# Fitting a helical minibinder to EthD

The starting design is a 91-residue minibinder that lays two helices against the EthD protein from Hyphomicrobiales. Its first helix meets a loop histidine and the end of a target helix, where the chain turns into a strand. Its second rests along that same target helix.

Target sequence: MIVRMAFFRGTIHPGHEQAFEAFVLERLKPMWLRFPGLRDLSIQFERARDDGAPPIPLVLSMRFDDWGALQHALADPIRMESRAVTAELLTLFDGKVEHHVFEA

Starting design: NSWLTPEEQLEQEEREAEQEVQQYKDQLRRADSIIAELQQENASGGKISGEEYMENMYIIQVLRRLKPVLRRQLRAAKARLAAVRALLAMF

The two are predicted to dock like this:
Amino acid sequence: MIVRMAFFRGTIHPGHEQAFEAFVLERLKPMWLRFPGLRDLSIQFERARDDGAPPIPLVLSMRFDDWGALQHALADPIRMESRAVTAELLTLFDGKVEHHVFEA
Amino acid sequence: NSWLTPEEQLEQEEREAEQEVQQYKDQLRRADSIIAELQQENASGGKISGEEYMENMYIIQVLRRLKPVLRRQLRAAKARLAAVRALLAMF
């Protein structure tokens, strides 16, 4: 079982947290749900962190059956389309998106 | 707590318009920073694949098309701010 996680490490522009979260849920979530072979989607907004921990206002998790299913999903046009919409979101955000793939 | 004077309503509108102006300025600056970062990645001397290069070019194009929209929104927010300030000067 393979889980691909995206970590949005940085800060949302002050006063625009609601707009950021609405954009994710209204624009990106419907696109992410269209990834072929997707078994589960998790969208989590940070509520708290340890003192000194870098802020991560959003974590996105996608679960697939195996590595081949993940590679098939990443080759689909929806992946590129969602990446372009994410670039619009990043205009509200100072930071980086880092991807990690976990085996469960 | 739910009652605002006309002056207090305008002061709230002024703060909201100021925040909108700043948001659109920040988004434009951020779009330019992302474009520059992707252009630098594409100029890395073959360290990225042709597919990655083309994906970066597509995203750059999306952001370039977004900038005129943000500029129009910024102009509108500046106009709203100017109108509110003109009304506030009457108090």

Every structure and binding outcome here comes from computation rather than measurement. Each candidate mutates the running best, initially the starting design, and is compared with it. Mutations always name binder residues.

## Around the target's Thr91

Is p.Gln27His + p.Arg30Ser predicted to bind less or more avidly than the running best? Gln27 hydrogen-bonds to target Thr91 and touches Leu92. Arg30 leans on Thr91 and hydrogen-bonds to the target backbone at Leu90, Phe93 and Gly95.

Far less avidly, by prediction, with no reliable pose. Serine is probably too short to replace arginine's backbone bonds, though histidine may share the blame.

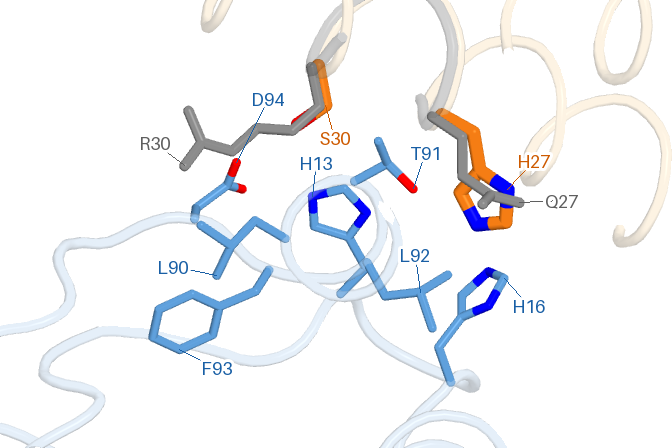
Positions 27 and 30 in p.Gln27His + p.Arg30Ser, with old side chains gray, new ones orange and target residues, including Leu90 to Asp94, blue. These views use one predicted model apiece and draw its polar contacts as dashes; the text goes by what most predictions agree on, which may be fewer bonds.

Would you expect p.Gln23Leu + p.Gln27Ala to help engagement? Gln23 hydrogen-bonds to target His16 and touches Leu92, while Gln27 bonds to Thr91.

No, it should hinder it. Leu23 still touches target His16 and Ala27 touches Thr91, but both hydrogen bonds and both Leu92 contacts vanish. Together, these nonpolar replacements seem to cover the patch less well.

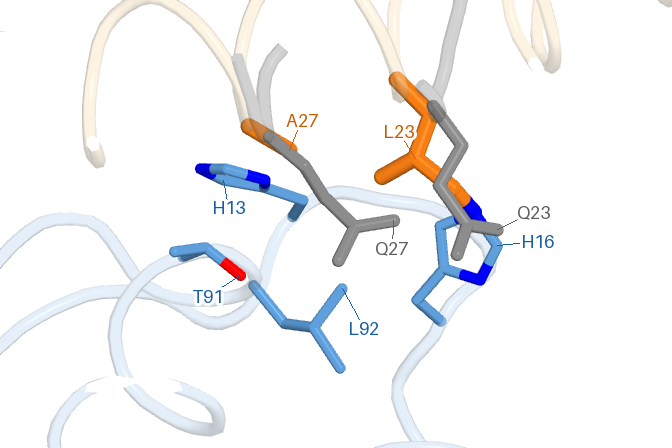
The p.Gln23Leu + p.Gln27Ala sites beside target His13, His16, Thr91 and Leu92.

## Across the two helices

Does predicted binding get worse or better with p.Gln23Met + p.Glu55Met? Gln23 bonds to target His16, while Glu55 rests on Met80 and forms a salt bridge with Arg83.

Most likely neither. Met23 keeps only a His16 contact, and Met55 lies against target Arg79, Met80 and Arg83. Binder Arg30 gains Phe93, while Ile59 loses Met80. The added packing may offset the lost polar bonds.

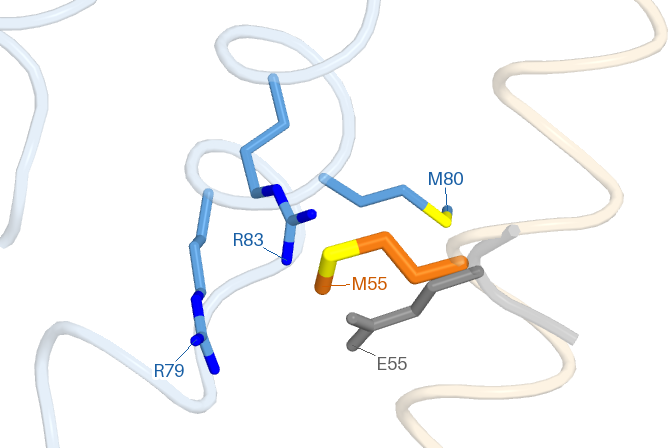
The p.Glu55Met site with target Arg79, Met80 and Arg83.

Is p.Glu37Tyr + p.Leu66Arg bad news for modelled binding? Glu37 pairs with target Lys96, and Leu66 sits against Glu88.

Yes, predicted binding suffers badly, and no dependable pose emerges. Tyrosine gives up a salt bridge, and arginine puts charge where leucine supplied packing. Either could matter, and a nearby opposite charge evidently guarantees nothing.

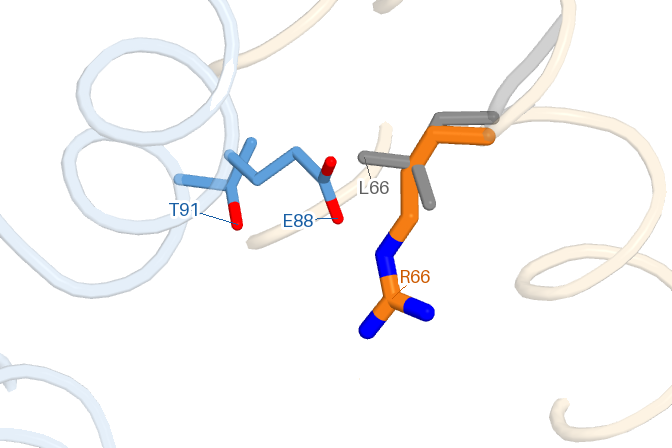
The p.Leu66Arg site near target Glu88 and Thr91.

Is it correct that p.Glu13Gln + p.Arg75Ala outperforms the running best in the model? Neither original residue touches the target consistently.

No, predicted performance is on par. The replacements also stay clear of the target, which probably explains the tolerance. Binder Ile59 again loses target Met80, suggesting a marginal contact.

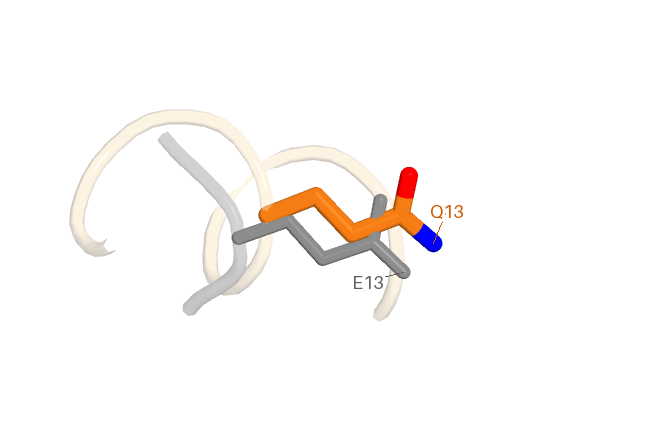
The p.Glu13Gln site, with no target residue near enough to draw.

## The histidine loop and the Ala87 face

Should p.Gln23Glu + p.Asp26Asn bind less or more avidly? Gln23 contacts target His16 and Leu92, while Asp26 only grazes His13 and Thr91.

More avidly, the model says, and this becomes the running best. Glu23 hydrogen-bonds to target His13 and touches both histidines, and Asn26 settles against His13. Binder Ile59 trades Met80 for Ala84, Val62 gains Glu88, and Gln27 loses its Thr91 hydrogen bond. A carboxylate is a good acceptor for histidine, and neutralizing position 26 may spare it a repulsive neighbor.

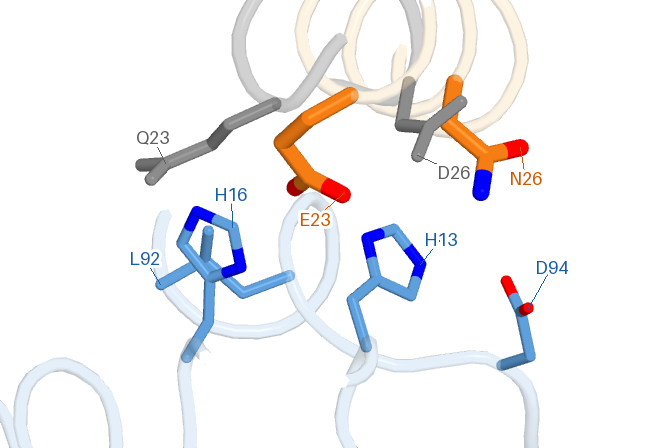
The p.Gln23Glu + p.Asp26Asn sites with target His13, His16, Leu92 and Asp94.

Would you expect p.Leu38Met + p.Leu63Gln to help? Leu38 just brushes target Arg83, and Leu63 covers Ala87.

No, it should hinder engagement severely, leaving no trustworthy pose. Alanine's methyl group offers a polar amide nothing to bond with, so Gln63 is the likelier culprit, though it is never tested alone.

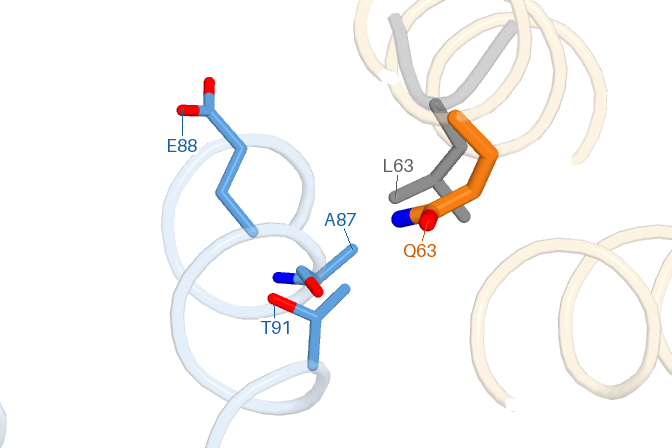
The p.Leu63Gln variant laid onto the earlier design's pose, near target Ala87, Glu88 and Thr91.

Does modelled binding get worse or better with p.Leu38Phe + p.Val62Leu? Leu38 skims target Arg83, and Val62 touches Glu88.

Worse, most likely. Phe38 still hardly reaches Arg83, and Leu62 meets Ala84 instead of Glu88. Two links held by the running best disappear: Glu55's salt bridge to target Arg79 and Asn56's hydrogen bond to Arg83. Extra bulk may nudge the second helix out of place.

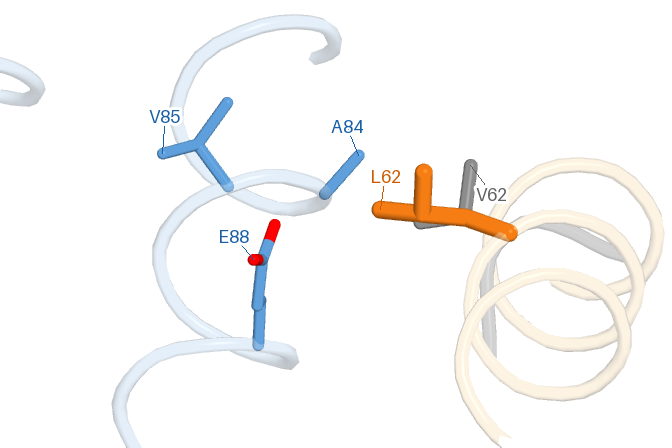
The p.Val62Leu site beside target Ala84, Val85 and Glu88.

Is p.Leu63Ile + p.Leu66Phe bad news in the model? These leucines lie against target Ala87 and Glu88, respectively.

Yes, predicted binding suffers. Ile63 keeps Ala87 and Phe66 reaches both Glu88 and Thr91, but binder Val62 loses Glu88. The contacts give no clear explanation, though shape may matter here as much as hydrophobicity.

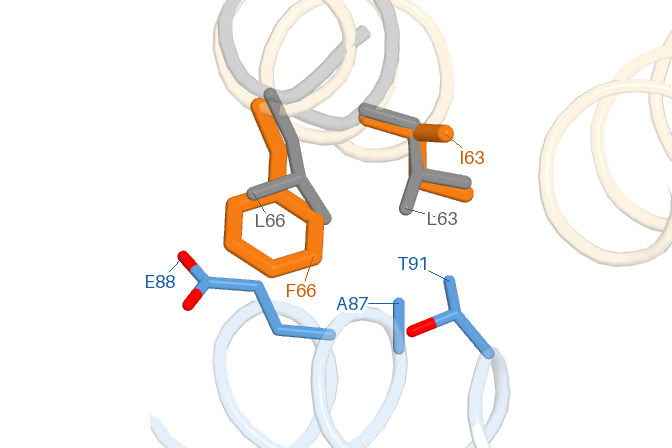
The p.Leu63Ile + p.Leu66Phe sites against target Ala87, Glu88 and Thr91.

Is it correct that p.Glu51Gln + p.Ile59Val outperforms the running best in predicted binding? Glu51 has no lasting target contact, and Ile59 rests on target Arg83 and Ala84.

Correct, it is predicted to bind better, and both mutations carry forward. Gln51 makes no consistent contact at this stage. Val59 keeps isoleucine's partners, and binder Val62 gains Ala84. Trimming one carbon may let the helices sit closer, although the charge removed at 51 could also contribute.

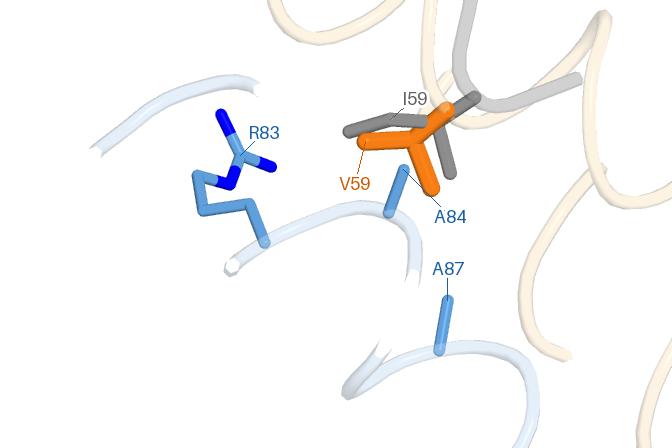
The p.Ile59Val site with target Arg83, Ala84 and Ala87.

## Thr91 and the Arg83 end

Is p.Gln27Ile + p.Glu52Asp expected to bind less or more avidly? Gln27 now nestles against target Thr91 and Leu92, while Glu52 makes only glancing contact with Arg83.

Far less avidly, according to the model, which finds no convincing pose. With position 52 so peripheral, suspicion falls on isoleucine, whose branched shape may not fit where slender glutamine does.

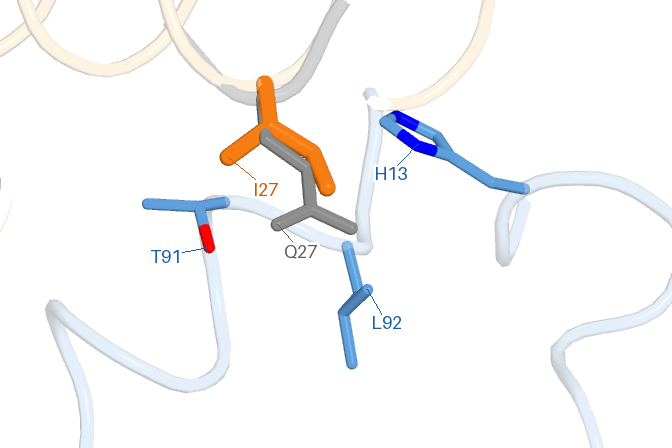
The p.Gln27Ile variant laid onto the earlier design's pose, beside target His13, Thr91 and Leu92.

Would you expect p.Gln27Tyr + p.Asn56Gln to help engagement? Gln27 touches target Thr91 and Leu92, and Asn56 hydrogen-bonds to Arg83.

No, it should do great harm, and the pose becomes uncertain. Lengthening residue 56 could disturb its bond. Still, histidine, alanine, isoleucine and tyrosine at 27 all appear in poorer candidates, which suggests a site particular about glutamine.

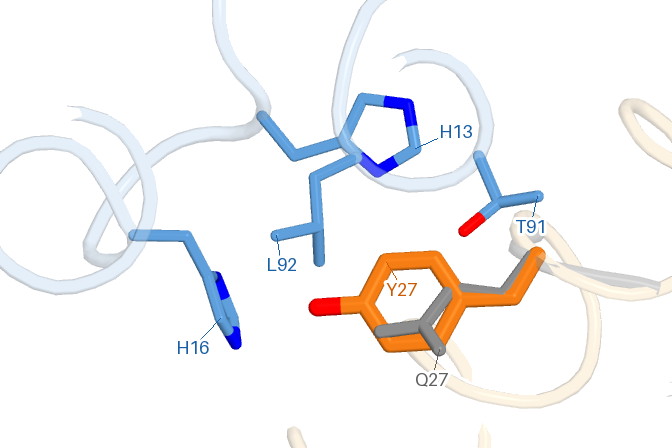
The p.Gln27Tyr variant laid onto the earlier design's pose, near target His13, His16, Thr91 and Leu92.

Does predicted binding get worse or better with p.Glu23Gln + p.Tyr58Glu? Glu23 bonds to target His13 and touches His16, while Tyr58 spans Met80 and Ala84.

Worse, most likely. Gln23 keeps only His16, and Glu58 only Met80. Binder Val59 and Val62 also lose Ala84, although Gln27 recovers its Thr91 hydrogen bond. Losing the His13 link and the ring's cover over a nonpolar patch could each be costly.

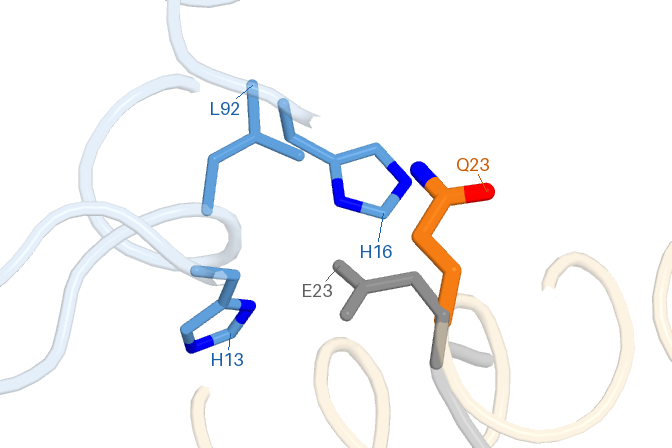
The p.Glu23Gln site with target His13, His16 and Leu92.

## Around the target's Asp94

Is p.Arg30Asn + p.Glu55Arg bad news for modelled binding? Arg30 bonds to the target backbone at Leu90 and Phe93 and pairs with Asp94. Glu55 forms salt bridges with target Arg79 and Arg83.

Yes, predicted binding suffers greatly, with no credible pose. Asparagine lacks arginine's reach and charge, while Arg55 would face two like charges. Since neutral methionine was tolerated at 55, repulsion is a likelier problem there than the lost bridges.

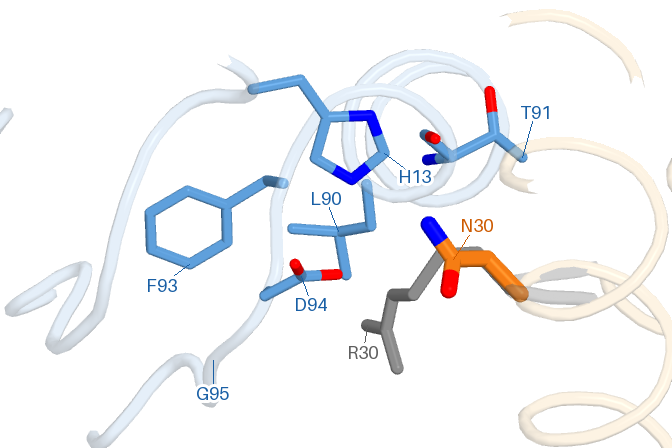
The p.Arg30Asn variant laid onto the earlier design's pose, with target residues including Leu90, Phe93 and Asp94.

Is it correct that p.Ser33Glu + p.Met57Leu outperforms the running best in the model? Neither Ser33 nor Met57 holds a regular target contact.

Correct, predicted binding improves, making this the running best. Leu57 stays off the target, and Glu33 sits near the like-charged target Asp94. Meanwhile, binder Arg29 gains a salt bridge to Asp94, and Glu55 adds packing against Arg83. The mutated residues' own contacts don't explain the gain. Glu33 might position Arg29, one turn away.

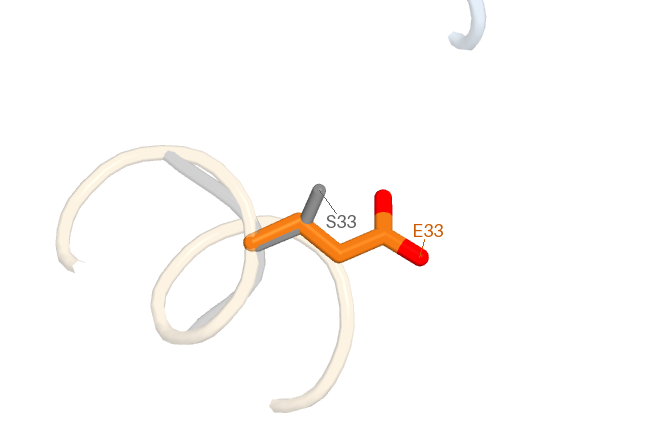
The p.Ser33Glu site, with no target residue close enough to draw.

Should p.Arg30Ala + p.Ile34Gln bind less or more avidly? Arg30 grips the target backbone at Leu90 and Phe93 and pairs with Asp94, while Ile34 rests on Leu90.

Far less avidly, by prediction. Ala30 touches only target Thr91. Gln34 keeps Leu90 and adds packing and a backbone hydrogen bond at Ala87, and Glu33 no longer sits near Asp94. These gains apparently cannot replace arginine's network.

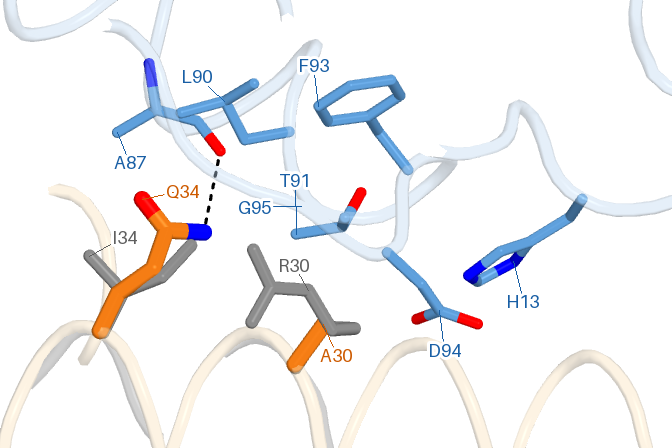
The p.Arg30Ala + p.Ile34Gln sites with target residues including Ala87, Leu90, Thr91, Phe93 and Asp94.

## The whole interface

The best design carries p.Gln23Glu + p.Asp26Asn + p.Ser33Glu + p.Glu51Gln + p.Met57Leu + p.Ile59Val. It is predicted to bind far better than the start, in a confidently modelled pose where Gln51 also hydrogen-bonds to the backbone of target Leu74.

Final design: NSWLTPEEQLEQEEREAEQEVQEYKNQLRRADEIIAELQQENASGGKISGQEYMENLYVIQVLRRLKPVLRRQLRAAKARLAAVRALLAMF

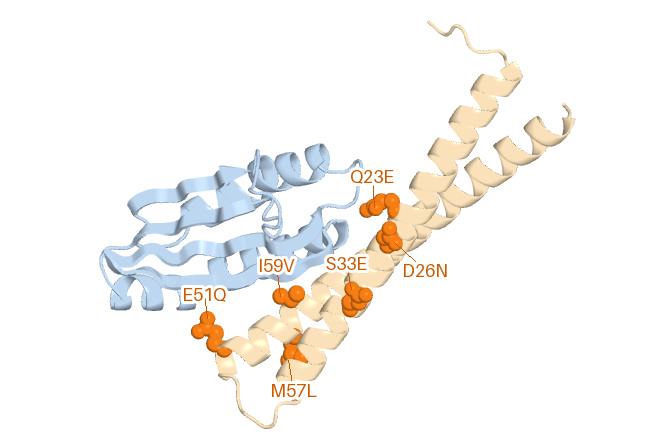
The final complex, with the target pale blue, the binder pale orange and side chains that differ from the start as orange spheres.

Because mutations come in pairs, preferences at single positions remain inferences. On the binder's first helix, the predictions favor Arg30 above all: a long, positive side chain that bonds to the target backbone and pairs with Asp94, joined by Arg29. They also favor an acid at 23 for target His13 and His16, glutamine at 27 against Thr91 and Leu92, and nonpolar Ile34 on Leu90.

On the second helix, they favor Glu55 and Asn56 at the target's arginines, Tyr58 over Met80, compact valines at 59 and 62 around Ala84, and leucines at 63 and 66 against Ala87 and Glu88. They argue against shortening Arg30, replacing Gln27, putting positive charge at 55, and adding bulk or polarity to the row of valines and leucines.